Minibinder replacements against Outer membrane insertion C-signal

A tryptophan stands out at this site on the target, Outer membrane insertion C-signal: both helices of the starting 65-residue minibinder touch it, as does the loop between them. Helix 1 lies along a largely hydrophobic stretch of the target's strands, while the loop and helix 2 meet aromatic and charged side chains.

Target sequence: MKRFFLLFAALFALSLSQASAQDYKNAIGGRFGSANGVSFKTGLNKGAMLELVGNFRSHDHANWFRITGLYEKYNPINGAPGLNWYYGGGASIGSYKVKGYDGDFYLAANGVLGLDYKFNGAPINISLDWVPALELTPNTGFWGGDVGLGLRFTF

Starting binder: QLSPEEFISRFLSFLLYILKDNLDYARKYKKAIENGEDPNDPDNPYYYHFEVDPLVEIAEAIDAQ

Predicted starting complex, target first:
Amino acid sequence: MKRFFLLFAALFALSLSQASAQDYKNAIGGRFGSANGVSFKTGLNKGAMLELVGNFRSHDHANWFRITGLYEKYNPINGAPGLNWYYGGGASIGSYKVKGYDGDFYLAANGVLGLDYKFNGAPINISLDWVPALELTPNTGFWGGDVGLGLRFTF
Amino acid sequence: QLSPEEFISRFLSFLLYILKDNLDYARKYKKAIENGEDPNDPDNPYYYHFEVDPLVEIAEAIDAQ
């Protein structure tokens, strides 16, 4: 996990640079991976997007939820219409309870690095991304395991 | 710079490496618990993280094959 911290820091720093493009205004759907959830993306100025992800898990071991907001700068991939890569950062807030332990408040700063494809002629978006977390509470630490597949309806 | 195919290939390879590292984490977490280590000690290199539960389930399903 530690070896990805430098990549997280670089992605956060690069989020300060100019962005260039986006292929849809809004999209809503799911993001699936280590946690399943709802994902909403909306276009901002100059090729940036805001993504909101709500995750929830209820299981024998633990119950938790998380809301993540991400500012994403989109960059077209030359020679591949509809395909963009994106990077950015944001924050997460949530709550969790592990069986046999006290519940706790979750707070993190996030990076994001992903690929986004908007299908030509259909209102369909897919994405693959990595959303690392510098977790602040309940414990400080880096979590680099959040990889997700997004599937969304664009409008 | 990179062709679209090369960019996608390198990004997918990166994600696969992370997914493999996730499964390794889940297996080592499970082994640490079996050895009686405290899953909530943040000094434990494989401490409990709430995203680890589905990874343990996946690792167990793979290992049962």

All structures and binding effects here are predicted by a model, and none is an experimental observation.

Round 1. P4F replaces the helix 1 proline that rests against target I77, G79 and A80. The change is expected to hurt, so the starting design remains the running best. The phenylalanine reaches only I77, which suggests that a compact ring fits this target loop better than a large one.

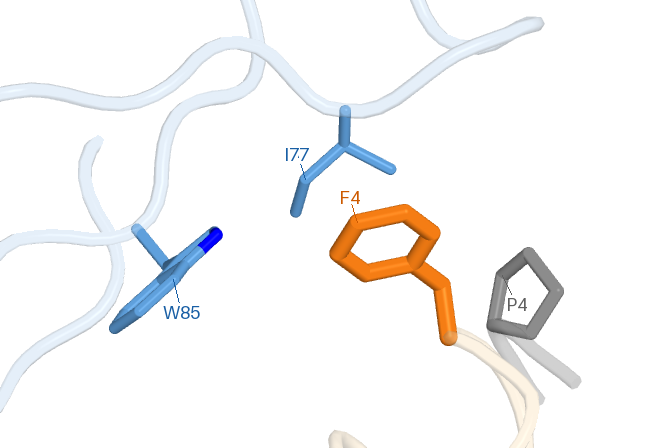
P4F near target I77 and W85, with the old binder laid onto the new pose, the old side chain gray, the new one orange and target residues blue. Throughout, dashed lines are the polar contacts of just the one model drawn; the text follows the consensus of the predictions, so the two can differ.

Round 2. At the start of helix 2, F50P removes a ring touching target W64, Y96 and Y106. This is expected to help and becomes the running best. Proline keeps W64 and Y96 but gives up Y106, and binder L15 gains target L128. Proline suits the first turn of a helix and may steady this one.

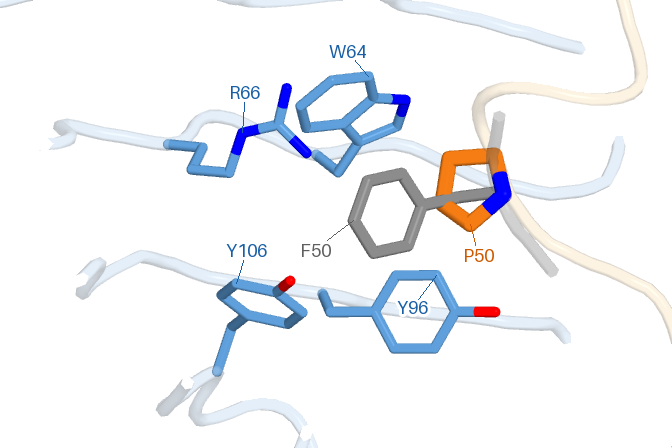
F50P among target W64, R66, Y96 and Y106.

Round 3. I8V shortens a helix 1 side chain lying against target L83 and L115. Little difference is expected, and I8 stays. Valine holds L115 alone, and binder N40 leaves target Y101, so the lost contacts probably contribute little.

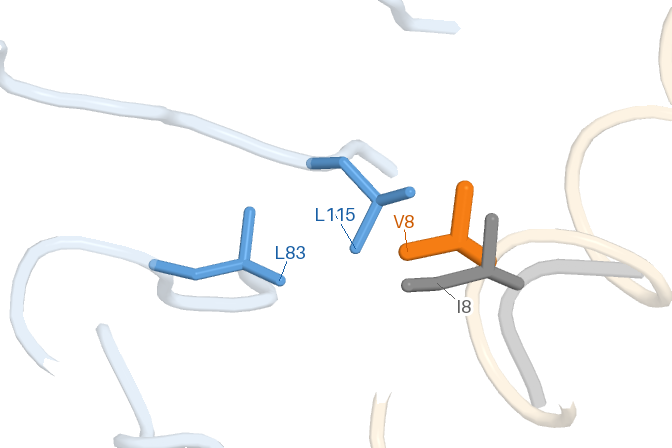
I8V beside target L83 and L115.

Round 4. L15T/I18T places threonines in helix 1, where L15 touches target L128 and V147, and I18 touches target W130 and V147. The pair is expected to hurt and is dropped. T15 keeps its partners, but T18 trades W130 for G145, and binder P4 slips off target G79 and A80. Reduced hydrophobic cover of W130 is a plausible cause, although neither replacement is tested alone.

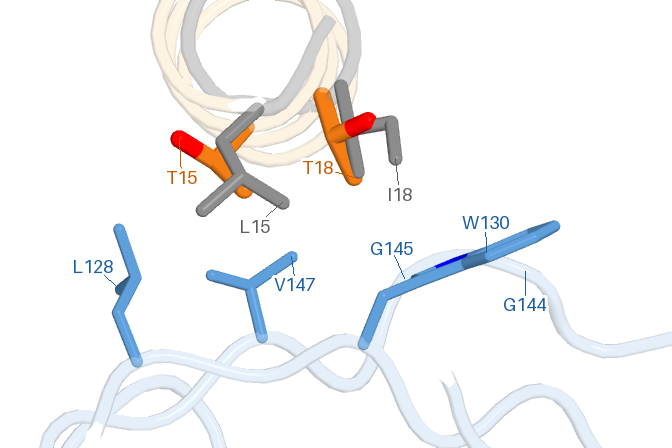
L15T/I18T with target L128, W130, G145 and V147.

Round 5. H49F/E51S alters neighbours that both contact target W143. Binder H49 also hydrogen-bonds to target E135, while E51 forms a salt bridge with target R66 and hydrogen bonds with S34 and W143. Together they are expected to hurt badly, and neither is kept. F49 retains W143 but cannot bond to E135, and S51 only grazes its surroundings. The loss of this polar network is the likely cost.

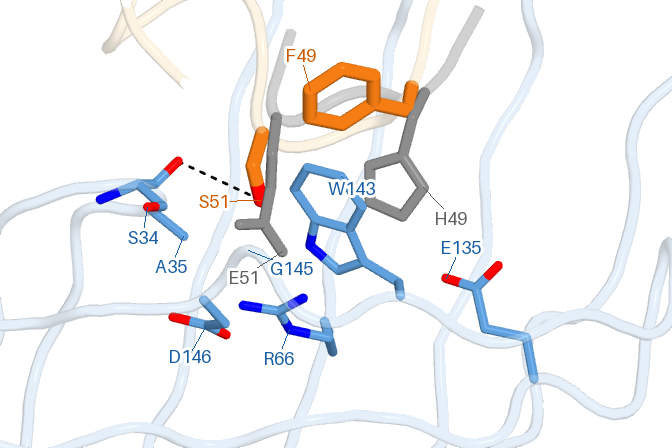
H49F/E51S with target S34, R66, E135 and W143.

Round 6. E51H/D53G changes the glutamate paired with target R66 and an aspartate lying against target H59 and H61. The running best stands, since this is expected to hurt considerably. H51 hydrogen-bonds to target R66 and W143, and the G53 backbone bonds to target R57. A mostly neutral histidine may be a poor substitute for a carboxylate, and glycine may also loosen helix 2.

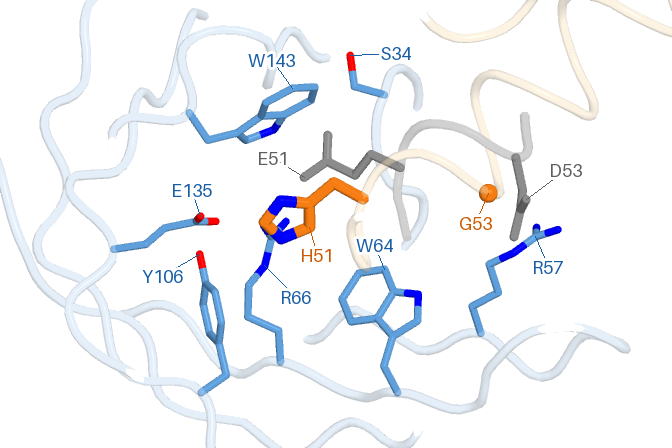
E51H/D53G near target R57, W64, R66 and W143.

Round 7. Y48F/P50K takes the hydroxyl from a loop tyrosine touching target H61, A62 and V98, and replaces the proline against target W64 and Y96. Expected to hurt, the pair is set aside. F48 makes no lasting contact, K50 keeps only Y96, and binder E51 loses its bond to target S34 and its packing against W143. Either replacement could be unsettling the entry into helix 2.

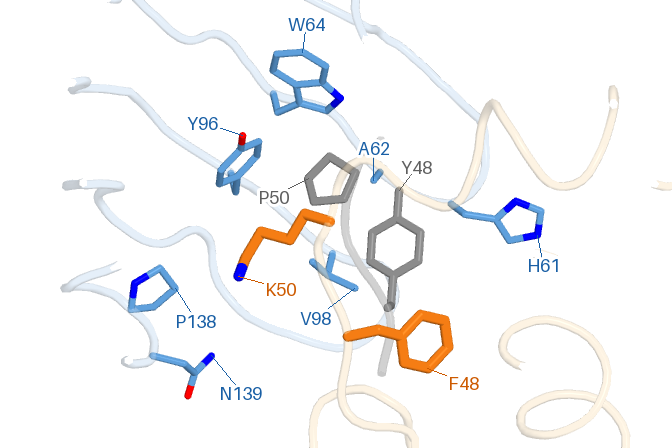
Y48F/P50K with target H61, A62, W64, Y96 and V98.

Round 8. F7I/P54Q involves both helices: F7 contacts target I77, W85 and L115, and P54 sits against target S34 and R57. The combination is expected to help, and both replacements carry forward. I7 touches only I77, whereas Q54 hydrogen-bonds to target N36, R57 and the G33 backbone. The P50 backbone also bonds to target W64. These bonds, or the removal of a proline within helix 2, could explain the gain, but the share due to F7I is unknown.

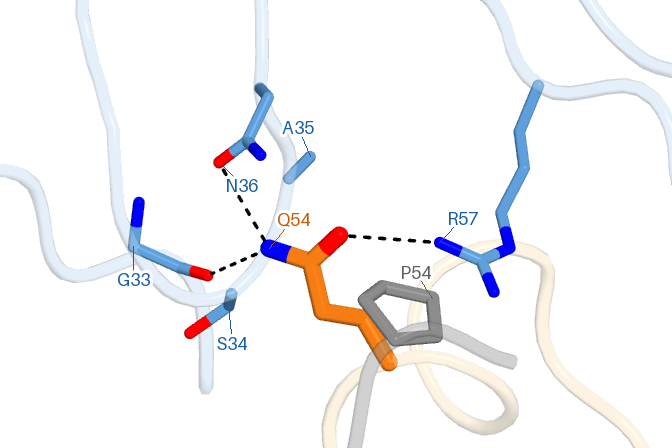
P54Q with target G33, S34, N36 and R57.

Round 9. E51K reverses the charge of the residue that pairs with target R66, bonds to W143 and lies near the acidic D146. It is expected to hurt severely and is discarded. Lysine finds a salt bridge to target E135 and a hydrogen bond to Y106, but brings positive charge close to R66. The original pairing appears to be worth much more than these new links.

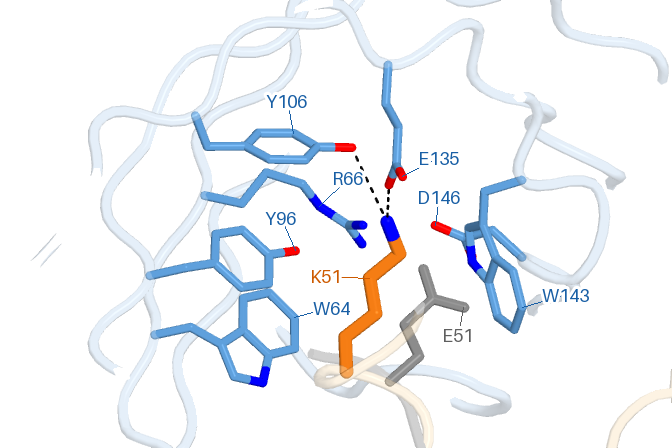
E51K among target R66, Y106, E135, W143 and D146.

Round 10. I8V returns on the current running best, where the isoleucine touches only target L83. The expected effect is neutral, and the replacement is not adopted. Valine contacts target L115 instead, so either small branched side chain seems adequate here.

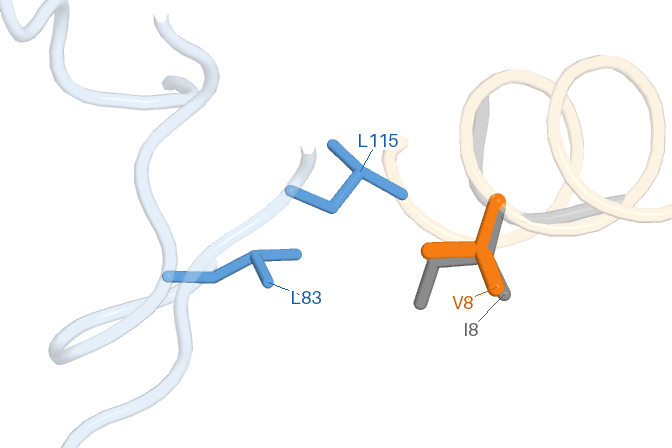
I8V with target L83 and L115.

Round 11. E51R puts arginine in place of the glutamate that engages target R66 and W143. This is expected to hurt, and E51 remains. R51 pairs with target E135 and rests on W143, while binder D53 gains a salt bridge to target R57 and a hydrogen bond to W64. Those gains may partly offset the missing R66 salt bridge.

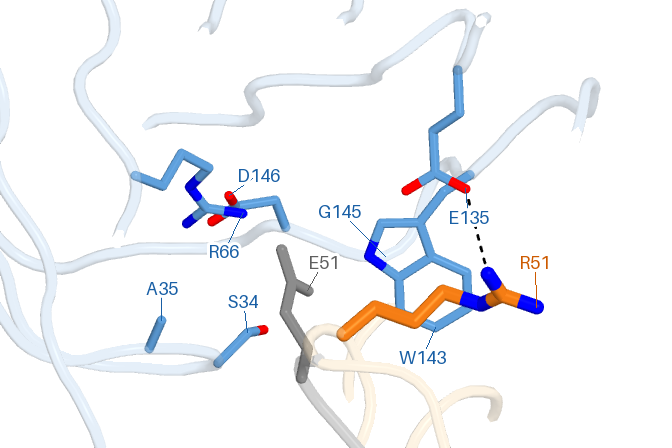
E51R near target R66, E135, W143 and D146.

Round 12. I18T/E51K changes the isoleucine covering target W130 and V147 along with the partner of target R66. The pair is expected to hurt greatly, leaving the running best as it is. T18 loses W130, and K51 again pairs with target E135 while sitting close to R66. E51K alone has a large predicted cost, so little can be inferred about I18T.

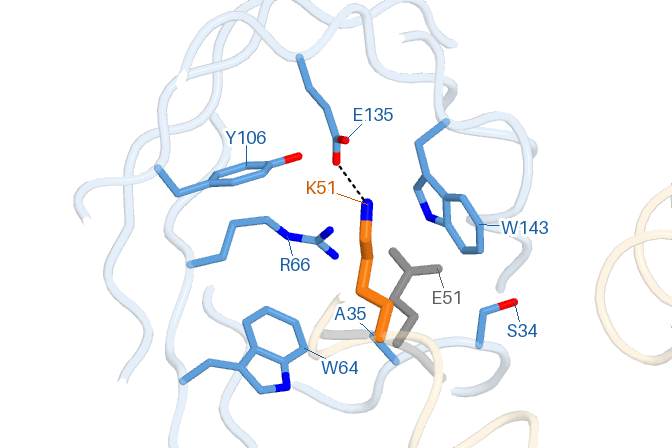
E51K with target W64, R66, E135 and W143.

Round 13. F14W enlarges the helix 1 ring that lies against target W130. No appreciable change is expected, and F14 is retained. The tryptophan touches the same partner, and binder E51 regains a hydrogen bond to target S34. The larger ring apparently finds little more to cover.

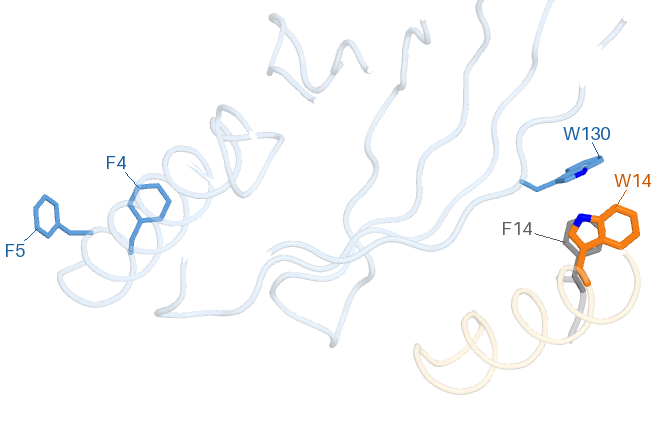
F14W beside the target's F4, F5 and W130.

Round 14. F14L/Y48E removes aromatic rings from the binder, one against target W130 and the other against target A62, Y96 and V98. Doing so is expected to hurt, and both rings stay. L14 leaves W130 and merely brushes target L113, while E48 keeps only V98. Thinner packing at either position could be responsible.

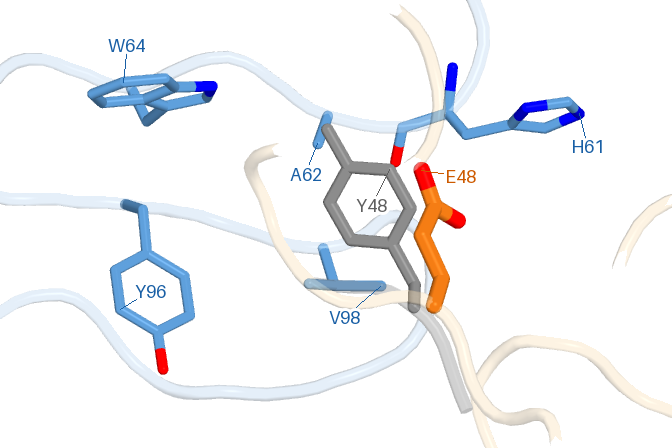
Y48E with target H61, A62, Y96 and V98.

Round 15. In E57R/I58A, the outgoing glutamate forms a salt bridge with the target's R57, and the isoleucine only skims target G33. The pair is expected neither to help nor to hurt, and is not carried forward. The new arginine sits near a like charge, and A58 has no stable contact. Binder L19 and E51 gain contacts, but these do not clearly explain why the charge reversal is tolerated.

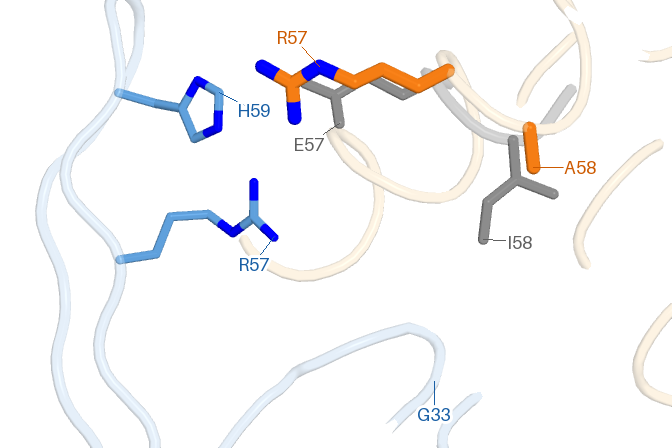
Binder E57R/I58A near the target's G33, R57 and H59.

Round 16. Y25R/H49N replaces rings that both lean on target W143, with H49 also bonded to target E135. This is expected to hurt, so neither replacement survives. Both new residues still touch W143, and N49 keeps the E135 bond, so the contacts offer no clear explanation. Aromatic rings may simply fit the tryptophan better.

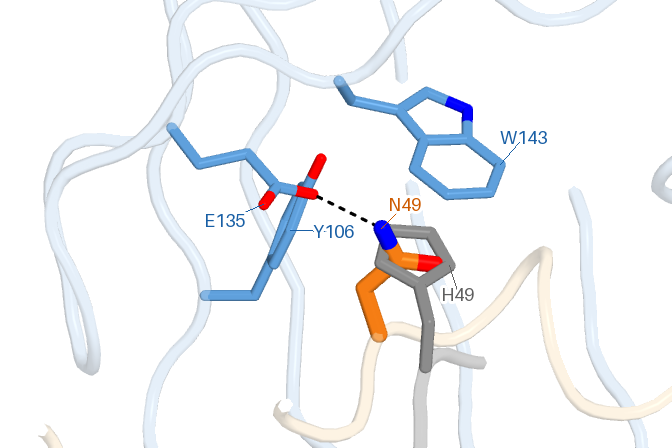
H49N with target Y106, E135 and W143.

Round 17. L15T/N22A changes a helix 1 leucine touching target L128, W130 and V147, and an asparagine bonded to the backbone of target G145. The pair is expected to help and becomes the running best. T15 keeps L128 and V147 but loses W130, and A22 hardly reaches G145. These losses do not explain the gain. Alanine's preference for helices may contribute, but neither replacement is isolated.

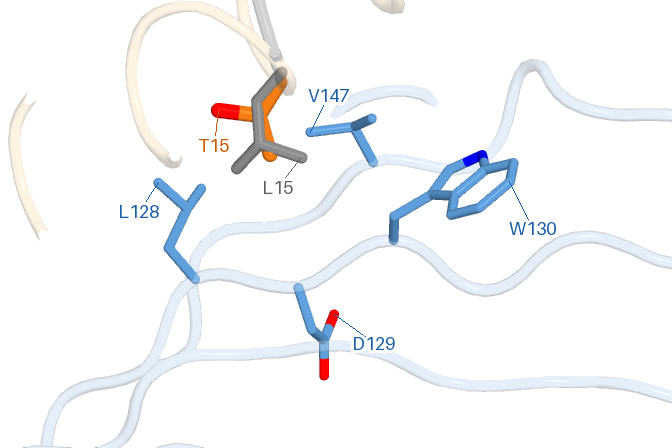
L15T with target L128, D129, W130 and V147.

The overall best is the round 17 design, which carries F7I/L15T/N22A/F50P/P54Q. It is predicted to bind far better than the start, and its interface is modelled with confidence.

Final binder: QLSPEEIISRFLSFTLYILKDALDYARKYKKAIENGEDPNDPDNPYYYHPEVDQLVEIAEAIDAQ

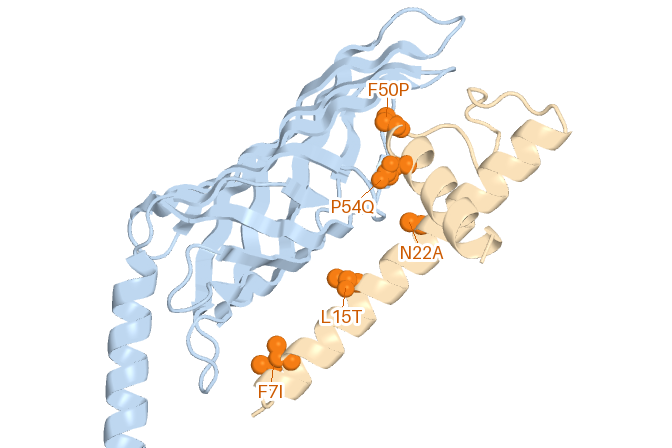
The final complex, with the target pale blue, the binder pale orange and side chains that differ from the start as orange spheres.

Against this target, the predictions most clearly favor glutamate at binder position 51, paired with target R66 and bonded to W143. Around it they favor keeping binder Y25 and H49 against target W143, and Y48 against target V98. Helix 2 does best with proline at 50, and glutamine at 54, introduced alongside I7, supplies hydrogen bonds to target N36 and R57.

On helix 1, the favored face is mostly hydrophobic: compact P4 against the target loop, F11 (never varied) across target L113, L115 and L128, and an aromatic residue at 14 with I18 over target W130. There is latitude at binder positions 8, 57 and 58, and T15 is favored in combination with A22. The predictions argue against positive charge at 51, a bulky ring at 4, and combinations that strip away the aromatic contacts or put threonine at 18.